Researcher: The target is dihydrofolate reductase from Candidatus Nitrosacidococcus.

Target sequence: MAISLVVAMDNNCLIGNQNKLPWKLPADLKYFRKLTIGKSVLMGRKTYESIGHPLEGRENIILTNNSRYIVKKCTIINSLKDVLQIAQEKKLMVIGGASIYEQMLTYAQNIYLTHIHGEFHGDSWFPYFDKKVWSEVWKESYHPNERNPYSYDFIKLVKLA

Starting minibinder: MKEELFKKLFKEAFEYVEKVIEKLKEKGIEARISDIRPYLGTDKGLFIYYVFLLLYDKNGKEYELDVEVKFDLKDYQ

Here is the predicted structure of the unmutated complex.
Amino acid sequence: MAISLVVAMDNNCLIGNQNKLPWKLPADLKYFRKLTIGKSVLMGRKTYESIGHPLEGRENIILTNNSRYIVKKCTIINSLKDVLQIAQEKKLMVIGGASIYEQMLTYAQNIYLTHIHGEFHGDSWFPYFDKKVWSEVWKESYHPNERNPYSYDFIKLVKLA
Amino acid sequence: MKEELFKKLFKEAFEYVEKVIEKLKEKGIEARISDIRPYLGTDKGLFIYYVFLLLYDKNGKEYELDVEVKFDLKDYQ
Repeated sequence: MAISLVVAMDNNCLIGNQNKLPWKLPADLKYFRKLTIGKSVLMGRKTYESIGHPLEGRENIILTNNSRYIVKKCTIINSLKDVLQIAQEKKLMVIGGASIYEQMLTYAQNIYLTHIHGEFHGDSWFPYFDKKVWSEVWKESYHPNERNPYSYDFIKLVKLA
Repeated sequence: MKEELFKKLFKEAFEYVEKVIEKLKEKGIEARISDIRPYLGTDKGLFIYYVFLLLYDKNGKEYELDVEVKFDLKDYQ
């Protein structure tokens, strides 16, 4: 079962502001595409609606309790059990929001974490996770530039057995 | 942000990007939307759609174009 979380967060684990990005960081969006292209992405309904368009070159899977929810070119799933069944056969990249991260965290083997150095305004946070269970196996740090006005790190965490 | 305003801003941003795609096609460049992401900043007046386009020239070579569609929310009270 290959489940990975893909998430960007600030110093306080903030991930969103009204289902929108709290920071202007296009380098992370390019990295996000690199991580997810050619794979299956799992998201909640509100996250999909904030994006508003299927992510090109990826299988878009939406987890929602609304059994009547339909989006053209997207796969709609109504239960965690069905998500876990899909994860038996495919690499699954979990892209949010907070509720979906919380449901999937115990099943995940990897977290691709972007740490944005700062404290932003928002209303959505990444769930608690026990740092003793996760090992940082890779980290790459970047300084601010004109288009990316914050320091940030790309980090890969792997769950310890 | 109210859901109705969000839908209006998405429609406006999408229509702008479609016009960009049409102009590129007139110059022989095919374009597709790869990703759209909304930003709602610490400044309550600023909202941005980031739109990543994939462009293909006549030889099939792929390029990326970043488009920022900016809205001043004060104009939409």

Modeller: All structures and binding outcomes here are computed, not measured in experiments.

Researcher: What does P38Y do in the binder's first strand?

Modeller: Predicted binding is much weaker. The proline rests against target K20 and S50, and its backbone hydrogen-bonds to target L21. With tyrosine, no reliable pose emerges, perhaps because the ring is too bulky for that space.

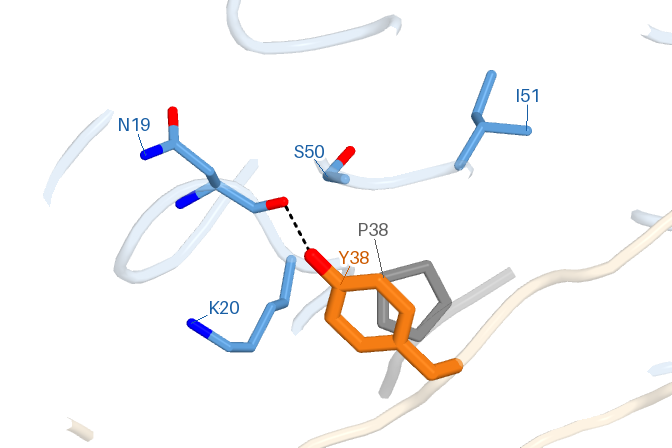
P38Y beside target N19, K20, S50 and I51, with the old side chain gray, the new one orange and target residues blue. Throughout, dashed lines are the polar contacts of just the one model drawn; some don't hold up in repeat predictions, and the text doesn't count them.

Researcher: And L54D, in the second strand?

Modeller: The modelled interface deteriorates sharply. Leucine lies against target R33, and although aspartate could in principle pair with arginine, the mutant has no dependable placement. Its charge may sit badly near target E56.

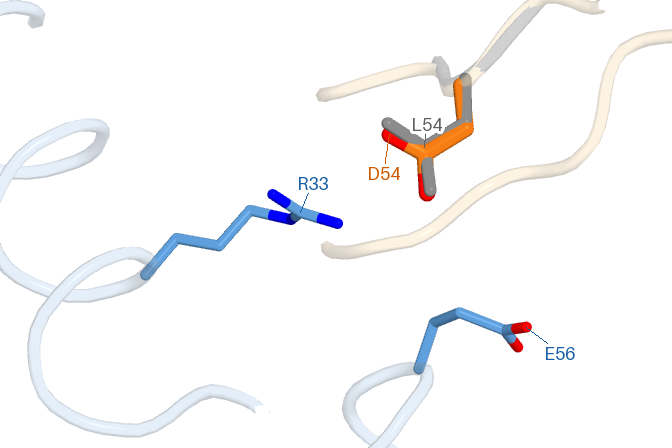
L54D, overlaid on the earlier pose, with target R33 and E56.

Researcher: What about Y39D, in the first strand?

Modeller: It is predicted to weaken binding greatly. Tyrosine covers target P22, W23 and K24, whereas aspartate leaves the docking uncertain. A small charged group probably cannot replace a broad ring on this loop.

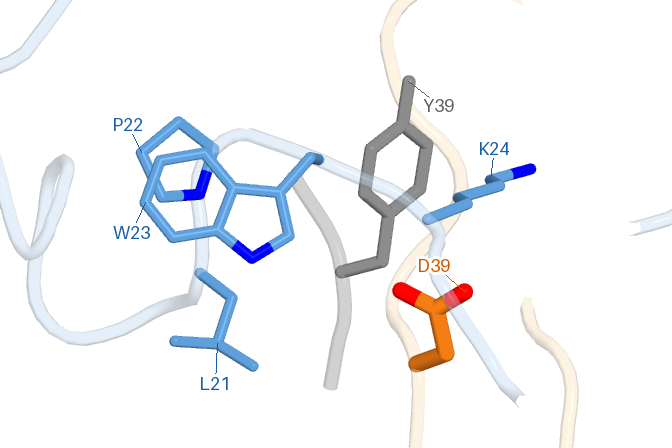
Y39D with target L21, P22, W23 and K24.

Researcher: Next door, L40K?

Modeller: Predicted binding is far weaker. Leucine contacts target Q18 and K20 while its backbone pairs with target L21. Lysine yields no convincing complex, possibly because it brings a positive charge close to target K20.

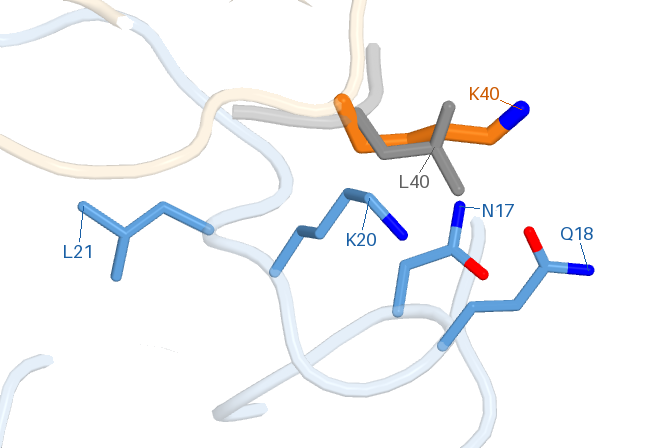
L40K with target N17, Q18, K20 and L21.

Researcher: How does Y39F fare?

Modeller: Predicted binding is essentially unchanged, so the starting design remains the running best. Phenylalanine keeps target W23 and K24, and exchanges target P22 for L21 and L29. Alongside the aspartate result, this suggests that the ring matters and the hydroxyl is dispensable.

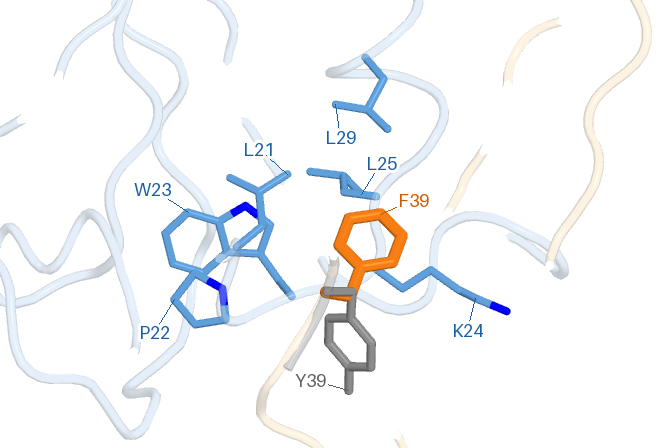
Y39F with target L21 through L25 and L29.

Researcher: What happens with D35S, earlier in that strand?

Modeller: The modelled interface deteriorates badly. Aspartate forms a salt bridge with target R58 and touches target L55. Serine is shorter and neutral, and the mutant finds no trustworthy pose, which points to that charge pair as an anchor.

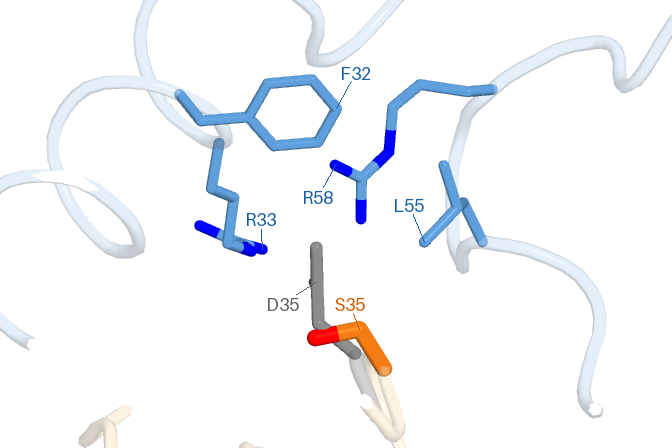
D35S, overlaid on the earlier pose, with target F32, R33, L55 and R58.

Researcher: And R32H, on the same strand?

Modeller: Predicted binding is much weaker. Arginine makes a salt bridge with target E56, and with histidine the binder's position becomes uncertain. Histidine, shorter and mostly uncharged, probably cannot sustain that pairing.

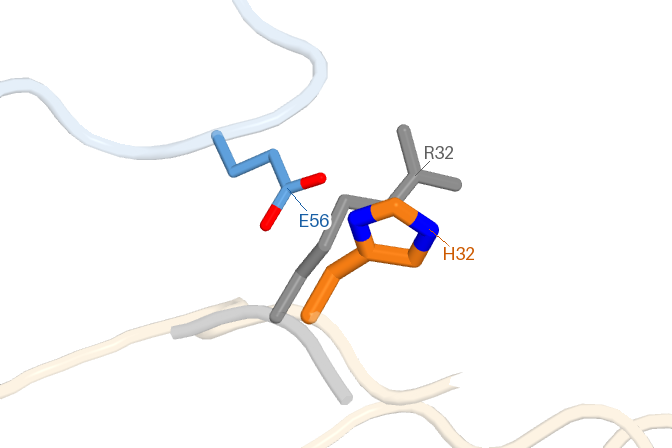
R32H with target E56.

Researcher: What does F47Q do in the second strand?

Modeller: It is predicted to weaken binding substantially. Glutamine hydrogen-bonds to target K20, where the ring used to pack, and binder F6 also loses touch with that lysine. The likely lesson is that the lysine's hydrocarbon stem benefits from nonpolar cover, which a hydrogen bond does not replace.

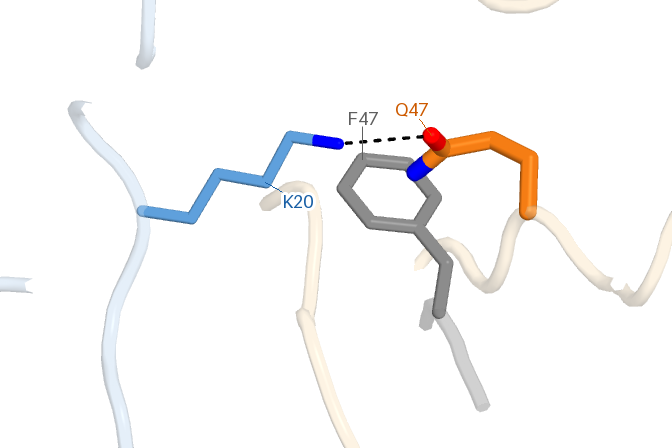
F47Q with target K20.

Researcher: Suppose F6W in the helix comes with E68L in the third strand?

Modeller: Predicted binding is weaker. Tryptophan retains target K20 but loses target S50. Leucine touches target K24, giving up the glutamate's salt bridges to target K24 and R147. Either mutation could be responsible.

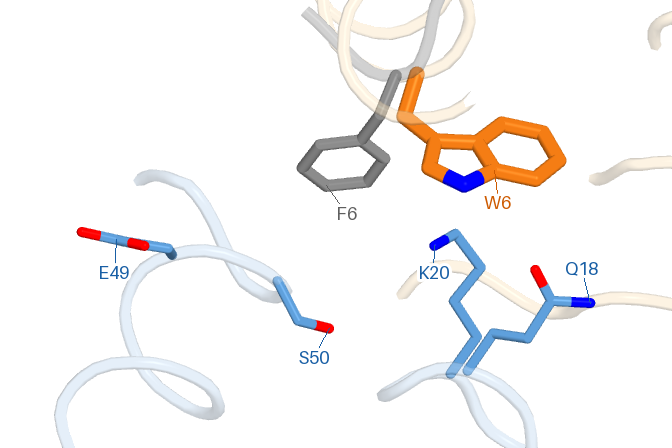
F6W with target Q18, K20, E49 and S50.

Researcher: And R37P, in the first strand, together with E68R?

Modeller: The modelled interface deteriorates severely. Binder R37 lies against target L29 and F32, and binder E68 pairs with target K24 and R147, but the mutant has no credible pose. Proline may distort the strand, and the new arginine may repel those basic residues; their effects cannot be separated.

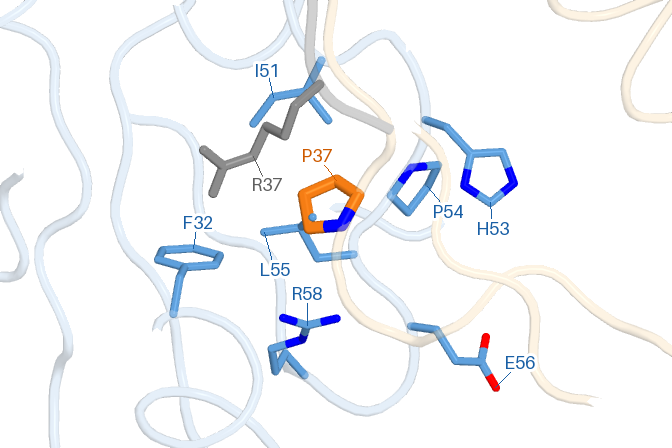
R37P, overlaid on the earlier pose, with target F32, I51, H53 through E56, and R58.

Researcher: What about Y50F, in the second strand?

Modeller: Predicted binding is stronger, and this mutant becomes the running best. Tyrosine touches target K24 and L29, yet phenylalanine has no consistent target contact here. Elsewhere, binder F10 gains target I51 and binder D35 gains target L29, while other contacts disappear. The contacts do not clearly explain the gain.

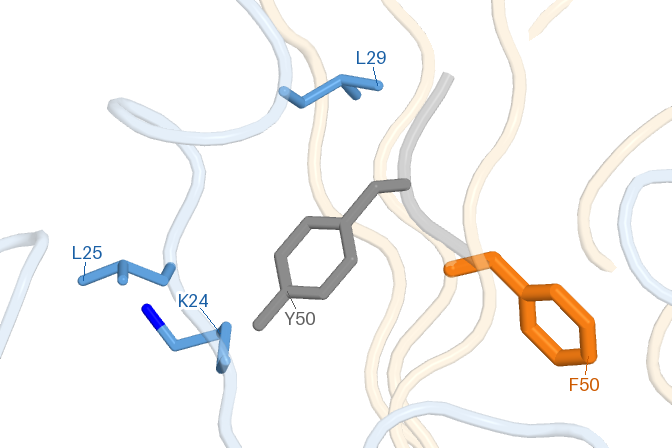
Y50F with target K24, L25 and L29.

Researcher: On that background, G41L in the first strand?

Modeller: The modelled interface improves, so G41L joins Y50F in the running best. Glycine only grazes target P22, whereas leucine packs against target W23, plausibly covering unused nonpolar surface. Binder L40 and T42 also gain hydrogen bonds to target N17.

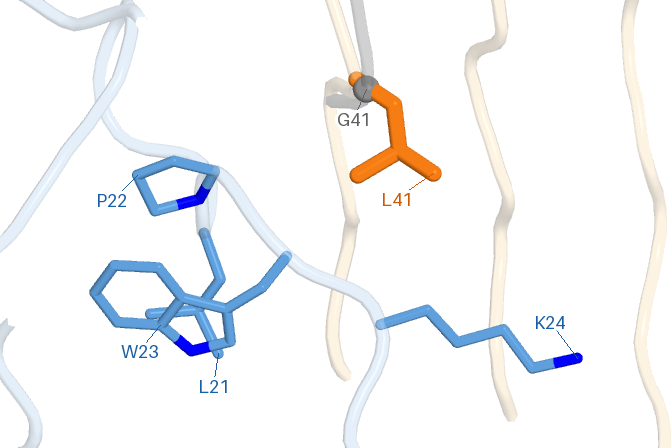
G41L with target L21, P22, W23 and K24.

Researcher: How does S34I do, on the same strand?

Modeller: Predicted binding is far weaker. Serine hydrogen-bonds to target R33, and its backbone bonds to target E56 and R58. Isoleucine merely leans on target R33 and E56. Binder P38 also loses its backbone bond to target L21, and binder F14 and I33 leave target H53, so the branched side chain may displace the strand.

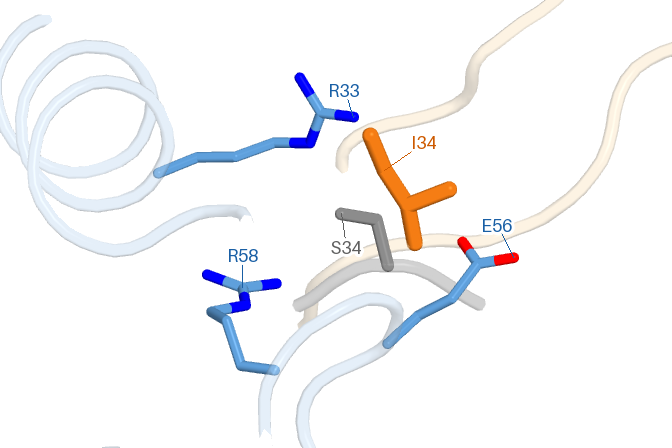
S34I with target R33, E56 and R58.

Researcher: What about L40I combined with E68S?

Modeller: The pair is predicted to weaken binding greatly, and the binder adopts a different pose. Position 40 loses its hold on target N17, Q18, K20 and L21. Position 68 abandons target K24 and R147 for a backbone bond to target V137. Altered branching or lost charge could be the cause, but neither is isolated.

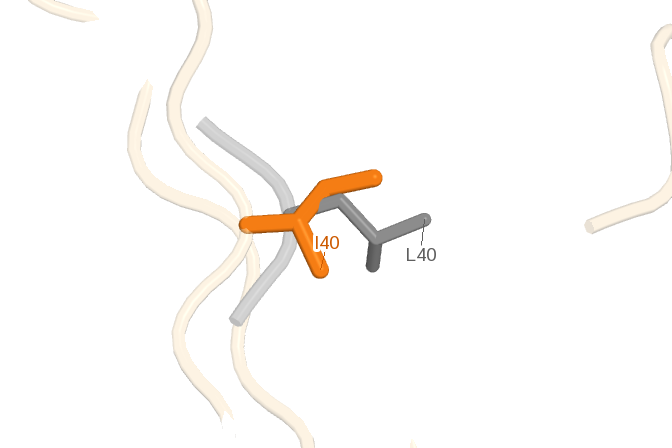
L40I, with the old binder overlaid on the new pose and no target residue near enough to draw.

Researcher: Back at position 38, what does P38V do?

Modeller: Predicted binding stays about level, and the mutation is not kept. Valine loses target S50 but preserves the contact with target K20 and the backbone bond to target L21. Given the tyrosine result, compact size seems more important than proline itself.

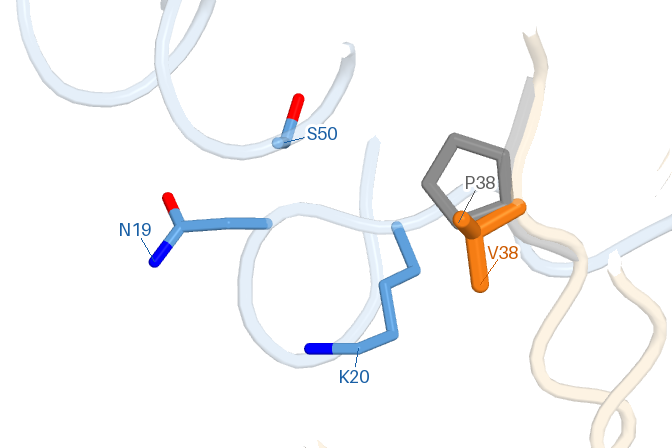
P38V with target N19, K20 and S50.

Researcher: And F10Q in the helix, with F52M in the second strand?

Modeller: Together they are predicted to strengthen binding, and both enter the running best. Binder F10, by now against target K20 and S50, becomes a glutamine that hydrogen-bonds to the backbone of target E49. Methionine contacts target L29 and K30, where binder F52 touched K30 and R33. The bonds to target N17 are lost. The new polar contact or the flexible nonpolar chain could help, but neither earns the credit alone.

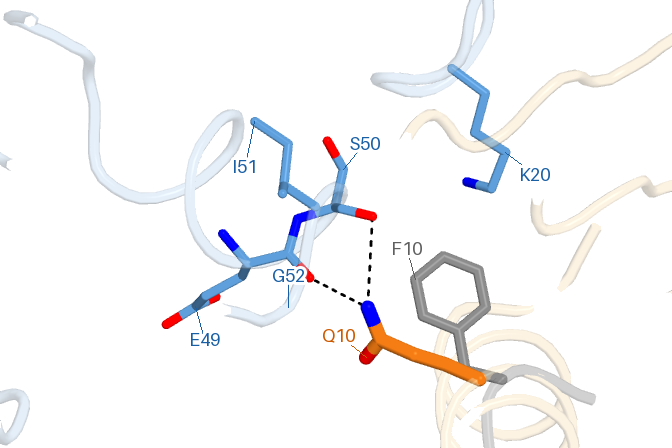
F10Q with target K20, E49, S50, I51 and G52.

Researcher: What does D66E do in the third strand?

Modeller: The modelled interface is comparable, so aspartate stays. Glutamate keeps the salt bridge to target R147 but loses the one to target K30, while the bonds to target N17 return. These changes may offset each other.

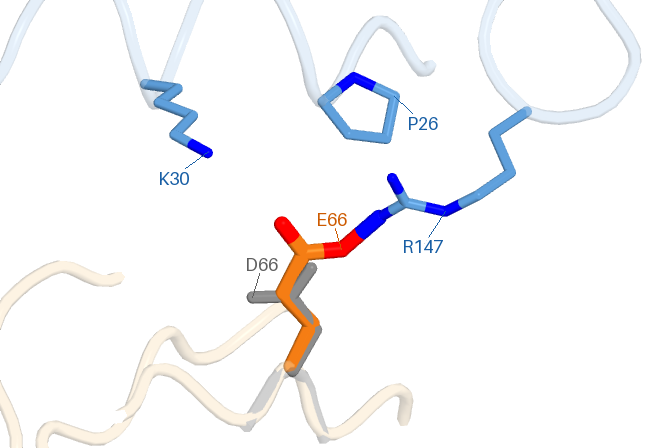
D66E with target P26, K30 and R147.

Researcher: And L54N?

Modeller: Predicted binding hardly changes, and leucine is retained. Asparagine only brushes target R33 and E56, so the leucine's packing on R33 appears dispensable. That suggests the aspartate's charge caused the earlier loss, though that mutant was made on the starting design.

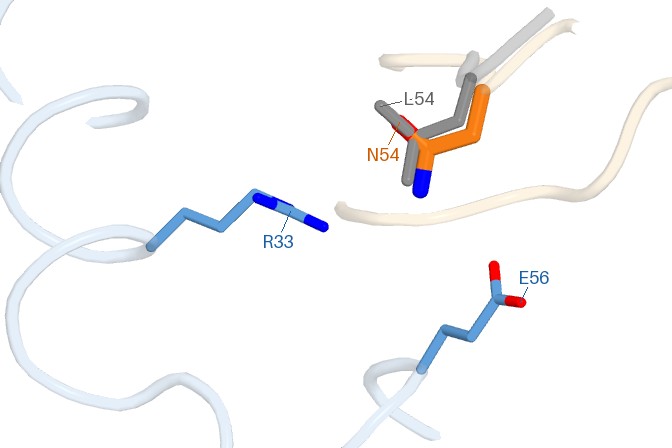
L54N with target R33 and E56.

Researcher: Which design is best overall?

Modeller: The one carrying F10Q, G41L, Y50F and F52M, whose predicted binding is much stronger than the starting design's.

Final sequence: MKEELFKKLQKEAFEYVEKVIEKLKEKGIEARISDIRPYLLTDKGLFIYFVMLLLYDKNGKEYELDVEVKFDLKDYQ

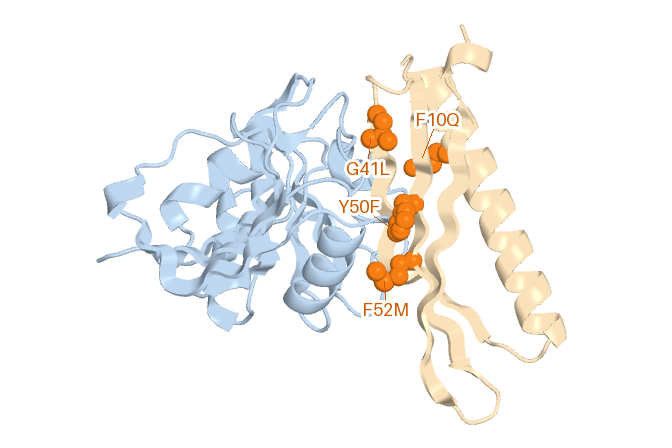
The final complex, with the target pale blue, the binder pale orange and side chains that differ from the start as orange spheres.

Researcher: What does this target want from a binder?

Modeller: The predictions favor a first strand held by backbone bonds to target L21 and E56. At one end, they favor binder R32 and D35 facing target E56 and R58, with a small polar serine at 34. At the other, they favor a compact residue at 38, an aromatic ring at 39, and leucines at 40 and 41 along the target loop from K20 to K24.

Around that strand, they favor phenylalanine at binder positions 47 and 50, and Q10 with M52 as a pair. Acidic residues at binder 66 and 68 complement target K30, R147 and K24, although position 68 is never changed alone. They argue against bulk at binder 34 or 38, aspartate at 39 or 54, lysine at 40, glutamine at 47, and removing the charges at 32 and 35.